User: What is the target, and where does the binder sit on it?

Model: It is a sensory box sensor histidine kinase/response regulator from Sagittula, possibly just one domain of it. The site spans a strand, nearby loops and the helix near the C-terminus. All structures and outcomes here are computed predictions, not experimental measurements.

User: Here is the target: MPDKRVLIVDDNADLARLMAEICRVLGHDALVAQDLNSGLEALTAGPRVALTLVDVSLPGGRNGFDFVDQARAIQPDLVYALMSGLGSSAERPAHHEDTTVLQKPIPMDQLKAILGGLKKAP

And the starting nanobody: QVQLQESGGGLVQAGGSLRLSCAASGRGFRIEAMGWYRQAPGKERELVATIEDNGDILYADSVRGRFTIARDNAKNTVYLQMNSLNPEDTAVYYCNALMLSLRSREYHSYWGQGTQVTVSS

Predicted structure:
Amino acid sequence: MPDKRVLIVDDNADLARLMAEICRVLGHDALVAQDLNSGLEALTAGPRVALTLVDVSLPGGRNGFDFVDQARAIQPDLVYALMSGLGSSAERPAHHEDTTVLQKPIPMDQLKAILGGLKKAP
Amino acid sequence: QVQLQESGGGLVQAGGSLRLSCAASGRGFRIEAMGWYRQAPGKERELVATIEDNGDILYADSVRGRFTIARDNAKNTVYLQMNSLNPEDTAVYYCNALMLSLRSREYHSYWGQGTQVTVSS
């Protein structure tokens, strides 16, 4: 697919911009959203998003688990990774008890591997 | 569930060698990358070496030329040959596997329990 767009949902603007630039260097268009609502709007606007990287802790008492649940209702085939800063926490719903969370910042080697995986069918 | 089984750590004199192994088991996942990170006391966990599903390998500068990573795809096992060890290599070494869950379409990062490598001068 030529439109392997990445959506990054993170209120840490500097880190989100860094990750977006890494995606672009690796050949992927990237968008940044700083909260749950703007992230969901990005999914319904413009070209199709292939991957979402979402912070577990989001503004306004929201969290990345809630974002993923709502994003899946909009785009059931969305691929995603949850990420968390050192020492951060959010209430984990029971249906996500087995979900693992990538540590922020996502190491360059792991981000490269995730992006390489977008060329494969899940 | 995914399980990582690590082995190969221990105590060795400077200039010596150790071989670490890590076997991943589980169903319903596609392995994107495997490798090792290490954490010395008072320091942050750092990359040592990784190998991607496509064969791409990355080494930390501090281990390049001394450590070799290889994968046995039939066993989902990755090996780290550590040669010319020095005291600065002393750390807990953690296996890591980056996987895509085929059912939930979530990326997961699994960590082993860690194995101590101690290099005496």
């Amino acid at each position: 697919m030529p439109d392997k767009r990445v959506l990054i949902v993170d209120d840490n603007a500097d880190l989100a911009r860094l990750m977006a630039e890494i995606c672009r260097v690796l050949g992927h268009d990237a968008l940044v959203a700083q909260d749950l609502n703007s992230g969901l709007e990005a999914l319904t606007a413009g070209p199709r998003v292939a991957l979402t990287l979402v912070d577990v802790s989001l503004p306004g008492g929201r969290n990345g688990f809630d974002f993923v649940d709502q994003a899946r209702a909009i785009q059931p085939d969305l691929v995603y990774a949850l990420m968390s800063g050192l020492g951060s926490s959010a209430e984990r719903p029971a249906h996500h008890e087995d979900t693992t969370v990538l540590q922020k910042p996502i190491p360059m080697d792991q981000l490269k591997a995730i992006l390489g995986g977008l060329k494969k069918a899940p | 569930q995914v399980q990582l089984q690590e082995s190969g750590g221990g105590l060795v004199q400077a200039g010596g060698s150790l071989r670490l192994s890590c076997a991943a088991s589980g169903r319903g996942f596609r392995i994107e990358a495997m490798g090792w990170y290490r954490q010395a006391p008072g320091k942050e966990r750092e990359l040592v070496a990784t190998i991607e599903d496509n064969g791409d390998i990355l080494y930390a500068d501090s281990v390049r030329g001394r450590f070799t990573i290889a994968r046995d795809n039939a066993k989902n096992t990755v090996y780290l040959q550590m040669n010319s060890l020095n005291p600065e290599d002393t750390a807990v070494y953690y296996c890591n596997a980056l996987m895509l869950s085929l059912r939930s379409r979530e990326y997961h990062s699994y960590w082993g329990q860690g194995t101590q490598v101690t290099v005496s001068s």

With each chain numbered sequentially, how do they meet?

Model: The binder's CDR3 pairs backbone to backbone with target Y80 and runs past target T99 and T100. Acidic residues in CDR1 and CDR2 form salt bridges with K112 and K120 on the target's helix.

User: What does Y107I do in the binder's CDR3?

Model: It outperforms the start in silico and becomes the working design. Isoleucine gives up tyrosine's contact with target L51 and its hydrogen bond to the I114 backbone, but still packs against V79, A81 and I114. It keeps the backbone pairing with Y80 and now packs there too, while binder L100 reaches target V79. A compact, branched side chain may fit this hydrophobic patch better.

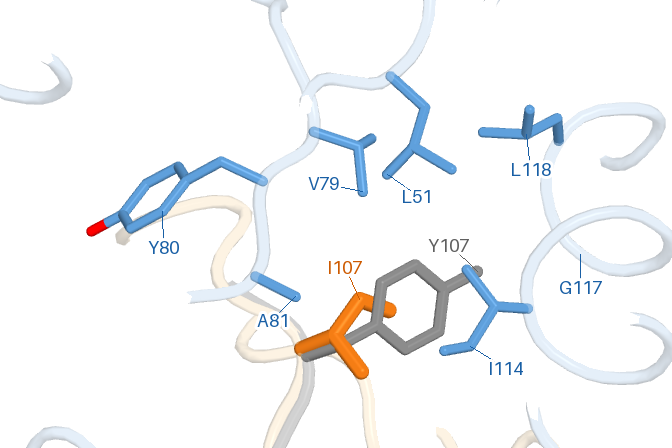
Y107I near target V79, Y80, A81 and I114, with the old side chain gray, the new one orange and target residues blue. Here and below, any dashes link polar atoms that lie close in one sampled model; the text counts only contacts that most of the models share.

User: And S104D/S109I, both in CDR3?

Model: The pair is predicted to be very harmful, leaving no reliable pose. Binder S104 only grazes target R72 and Y80, while S109 makes a backbone hydrogen bond to target T100 and lies against target L102. The added charge or the branching might disturb the loop, but their effects cannot be separated.

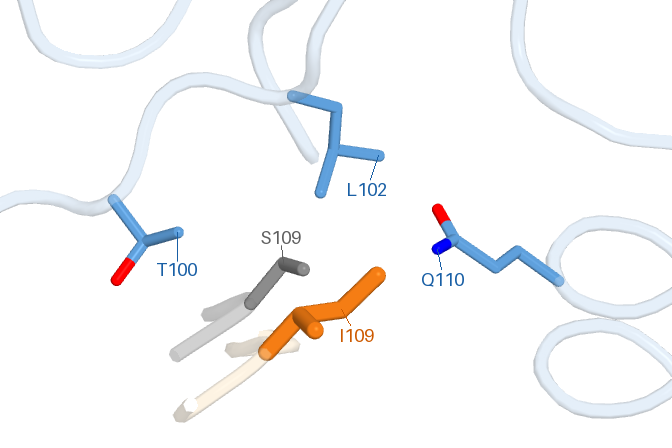
S109I beside target T100, L102 and Q110.

User: What about E52Y/L98Q, in CDR2 and CDR3?

Model: This mutant badly underperforms in silico, with no dependable placement. Tyrosine cannot reproduce binder E52's salt bridge to target K112, and glutamine puts a polar group where binder L98 rests on target Q110 and I114. Either could weaken the predicted hold on the helix.

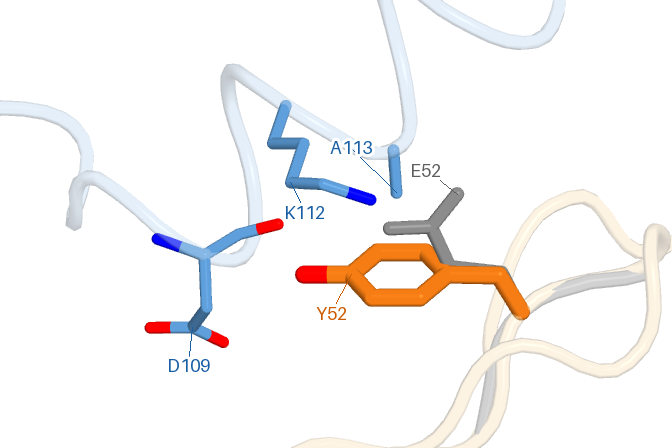
E52Y overlaid on the earlier pose, with target D109, K112 and A113.

User: How does E32F/H108N fare, in CDR1 and CDR3?

Model: It is predicted to be helpful and becomes the working design. Binder position 32 trades a salt bridge with target K120 for packing on A113, I114 and G117, whose small or nonpolar side chains plausibly welcome a ring. Binder N108 keeps histidine's hydrogen bond and packing with target T100 but loses T99. Burying that helix surface may explain the gain, though neither substitution is tested alone.

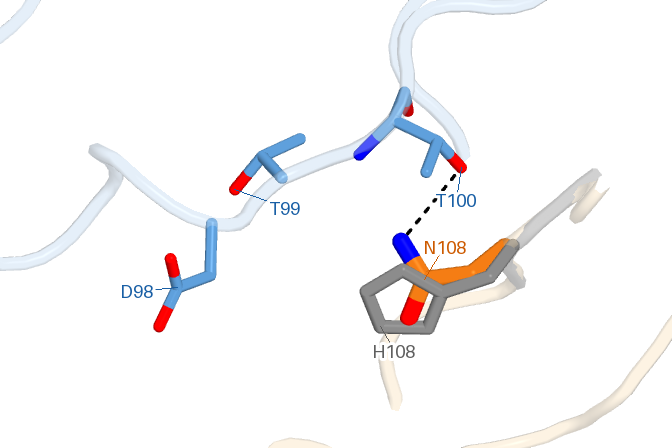
H108N beside target D98, T99 and T100.

User: What happens with S104Q/I107F in CDR3?

Model: It falls far behind in silico, and no convincing pose emerges. In the working design, binder S104 bonds through its backbone to target R72, and I107 nestles among V79, A81 and I114. Ring size alone is a poor explanation, since the start accommodates tyrosine at 107. Position 104 may matter, as both mutants changing it lose the pose, but each carries another substitution.

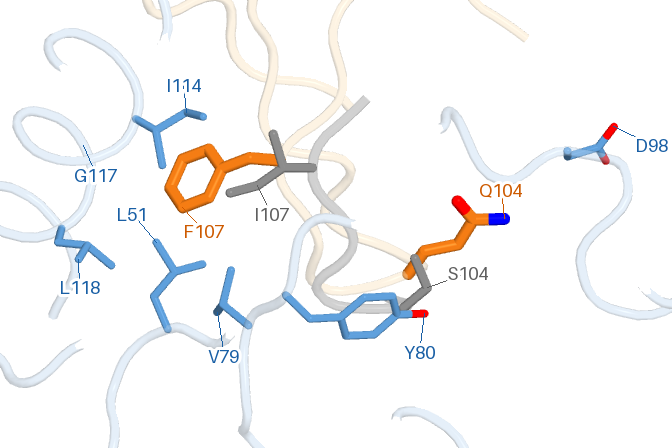
I107F and S104Q with target L51, V79, Y80, D98 and I114.

User: And L98I/I107K, also in CDR3?

Model: The prediction is strongly harmful, and the binder adopts a different pose. Its I98 leaves target Q110 and I114 and merely brushes D14, L15 and L18, while K107 finds no lasting partner. Burying a charge in the hydrophobic patch would be costly, a likely cause, though the reshaped side chain at 98 may contribute.

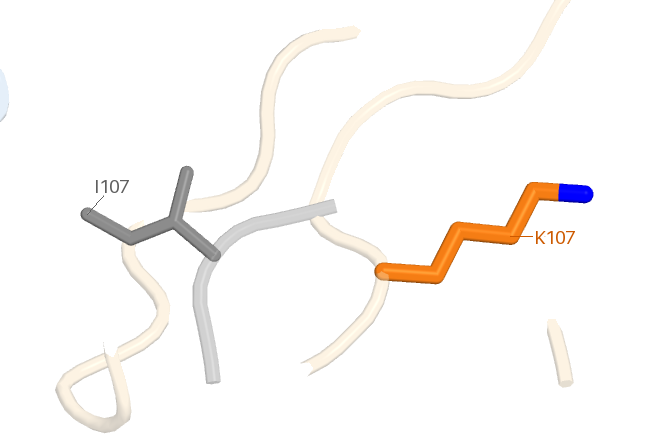
I107K, with the two binders overlaid.

User: What does R30V do in CDR1?

Model: It is predicted to be harmless, with no gain, so the working design stays. Binder R30 hydrogen-bonds to the target's G117 backbone and lies against K120, whereas valine makes no persistent contact. Arginine's contacts seem dispensable, or are offset by new ones, such as binder Y37 bonding to target Q110.

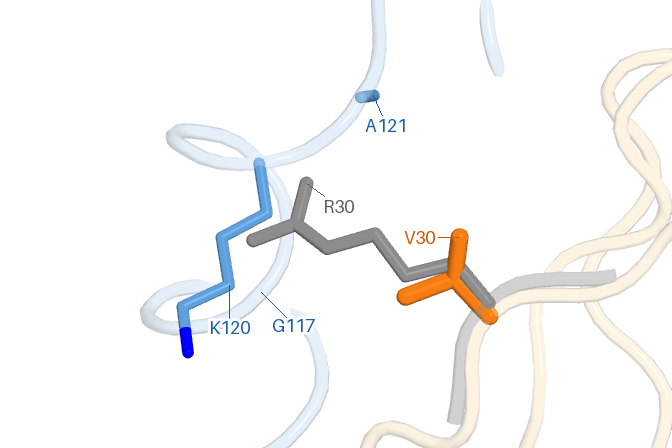
R30V near target G117, K120 and A121.

User: How about E106W/S109K in CDR3?

Model: It underperforms by a wide margin in silico. Tryptophan loses glutamate's hydrogen bonds to target Y80 and T99, while extending its packing to V68, L82 and H96. Lysine keeps the backbone bond to target T100 and adds packing on L102 and Q110. However, binder N108 and Y110 stop packing on target T100, so the extra bulk may shift the loop.

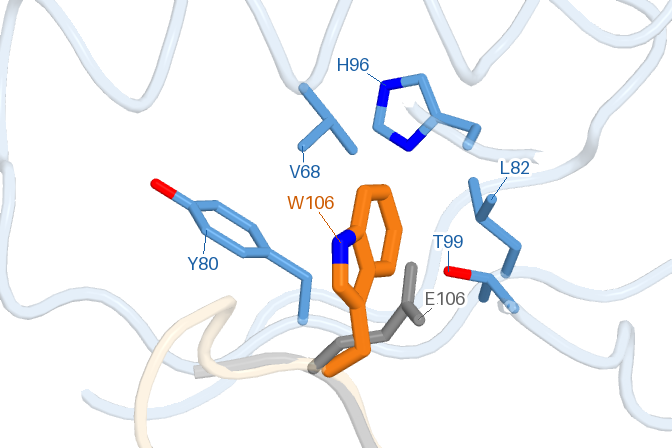
E106W among target V68, Y80, L82, H96 and T99.

User: And the CDR3 pair L100V/R105T?

Model: It comes out level in silico and is not kept. The shorter valine at binder 100 scarcely reaches target V79. Threonine at 105 loses arginine's packing on target R72 but bonds to the L78 backbone, keeping the V79 contact and Y80 pairing. That pairing uses the main chain, which may explain why a short side chain suffices.

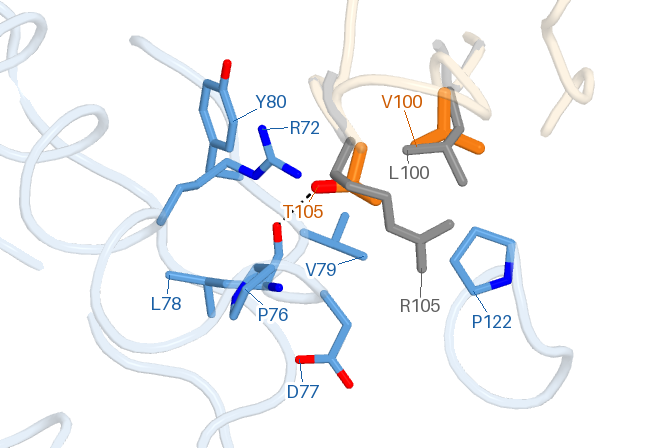
R105T and L100V with target R72, D77, L78, V79 and Y80.

User: What does F32L/I107G do, in CDR1 and CDR3?

Model: It is predicted to be severely harmful, with no trustworthy pose. Leucine offers less surface than phenylalanine to target A113, I114 and G117. Glycine removes the side chain covering V79, A81 and I114 and loosens the backbone that pairs with Y80. Two neighboring hydrophobic contacts probably suffer at once.

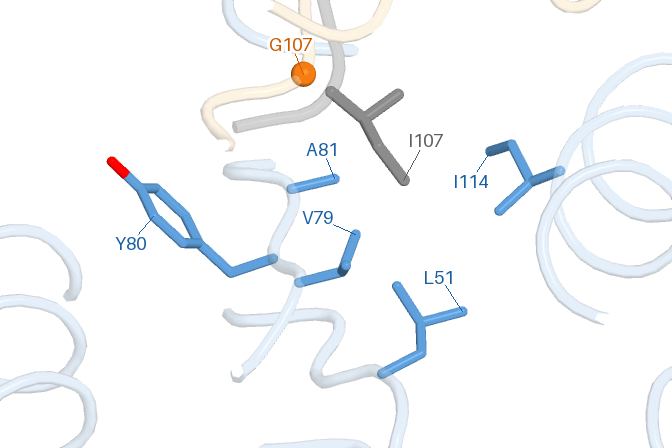
I107G overlaid on the earlier pose, with target L51, V79, Y80, A81 and I114.

User: What about D56S in CDR2?

Model: This one is predicted to be harmless but no better, and is left behind. Its salt bridge to target K112 becomes a hydrogen bond. A neutral polar partner seems sufficient, perhaps because binder E52 already supplies a countercharge.

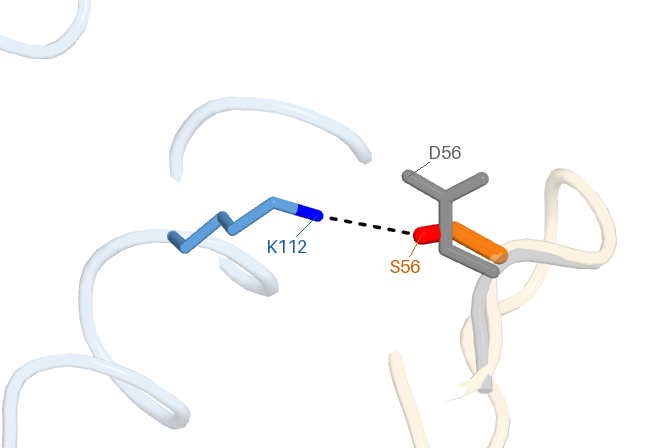
D56S beside target K112.

User: And D56E/I107P, in CDR2 and CDR3?

Model: The mutant underperforms heavily in silico and docks differently. Binder E56 has no stable contact, and P107 lands on target L18. Proline lacks the backbone NH used in strand pairing, so it probably disrupts the link to target Y80. With the whole binder displaced, little can be inferred about glutamate.

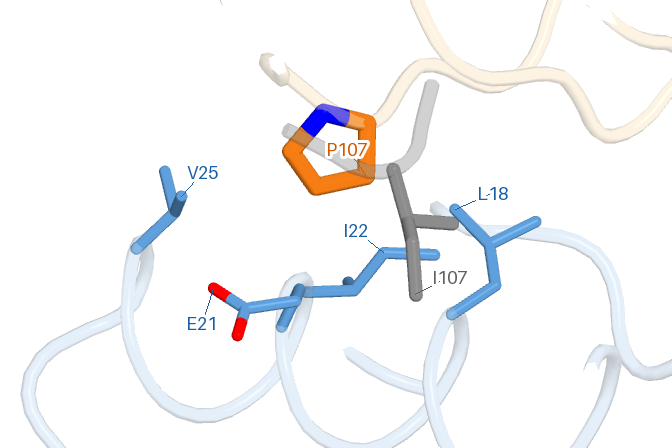
I107P, with the binders overlaid, near target L18, E21, I22 and V25.

User: How does R30H/R105N do, in CDR1 and CDR3?

Model: It outperforms the working design in silico and replaces it. Histidine at binder 30 only skims target G117, giving up arginine's hydrogen bond and K120 contact. Asparagine at 105 leaves target R72 and bonds to the D77 backbone, retaining V79 and the Y80 pairing. The new bond may help, as may less positive charge near K120 and R72. Yet the earlier mutants removing either arginine only draw level, so the cause remains uncertain.

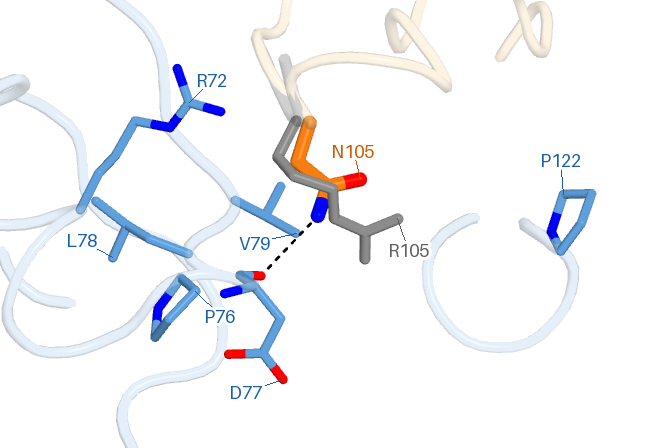
R105N with target R72, D77, L78 and V79.

User: What about E106G/S109L in CDR3?

Model: Together they are predicted to be neutral, and neither is carried forward. Glycine loses the hydrogen bonds to target Y80 and T99 and hardly contacts Y80. Leucine preserves serine's backbone bond to target T100 and its packing on L102. Glutamate's bonds therefore look nonessential, although leucine could be compensating.

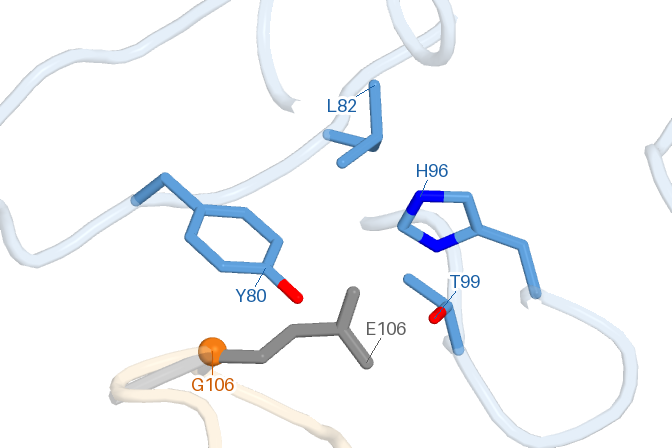
E106G with target Y80, L82, H96 and T99.

User: And L98S/N108S, both in CDR3?

Model: This pair is predicted to be highly harmful, and the binder finds no credible pose. Serine is too small and polar to mimic binder L98 against target Q110 and I114, and may not reach target T100 as N108 does. Every mutant replacing L98 fares very poorly, which suggests it matters, though it never changes alone.

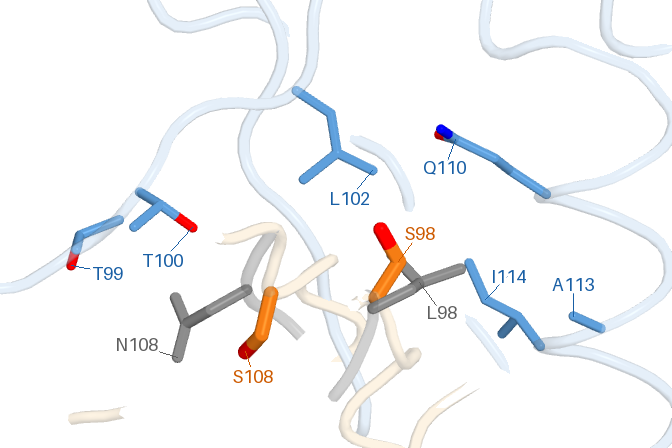
L98S and N108S overlaid on the earlier pose, with target T99, T100, Q110 and I114.

User: What does L102S/E106I do in CDR3?

Model: It underperforms in silico and is not kept. Binder 102 has no consistent target contact before or after. Isoleucine at 106 packs on target Y80 and T99 without hydrogen bonding, and binder N105 loses its contacts with target D77 and V79. Since the glycine mutant tolerates losing glutamate's bonds, the likelier cause is a loop shift, from either substitution.

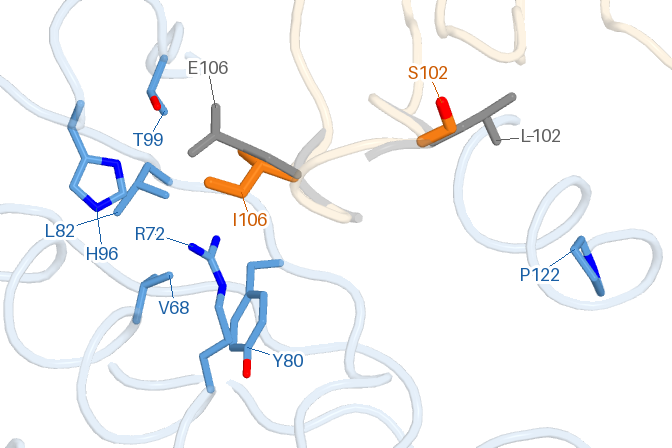
E106I and L102S with target R72, Y80, L82, H96 and T99.

User: Which design comes out best overall?

Model: The one carrying R30H/E32F/R105N/Y107I/H108N, which far outperforms the start in silico and has a confidently predicted interface.

Its sequence is: QVQLQESGGGLVQAGGSLRLSCAASGRGFHIFAMGWYRQAPGKERELVATIEDNGDILYADSVRGRFTIARDNAKNTVYLQMNSLNPEDTAVYYCNALMLSLRSNEINSYWGQGTQVTVSS

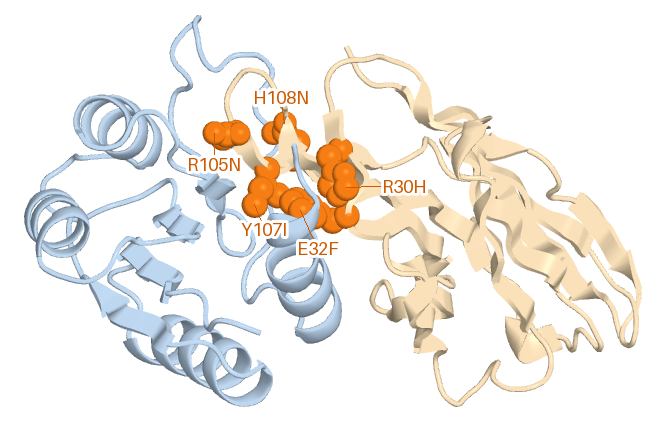
The final complex, with the target pale blue, the binder pale orange and side chains that differ from the start as orange spheres.

User: So what does this target want from a binder?

Model: The predictions favor a CDR3 whose backbone pairs with target Y80 through positions 105 and 107, and bonds to target T100 through 109. They favor hydrophobic cover around target I114: isoleucine at binder 107, the only gain traced to a single substitution, alongside leucine at 98 and phenylalanine at 32. Short polar side chains suit binder 105 and 108, with asparagine at both in the best design. Acids at binder 52 and 53 meet target K112 and K120, while 56 also accepts serine and 30 needs no arginine.

The predictions disfavor mutants with lysine, glycine, proline or phenylalanine at binder 107, replacements of L98 or S104, tyrosine at 52, or large hydrophobic groups at 106. Those warnings all come from paired substitutions, so the individual blame is inferred.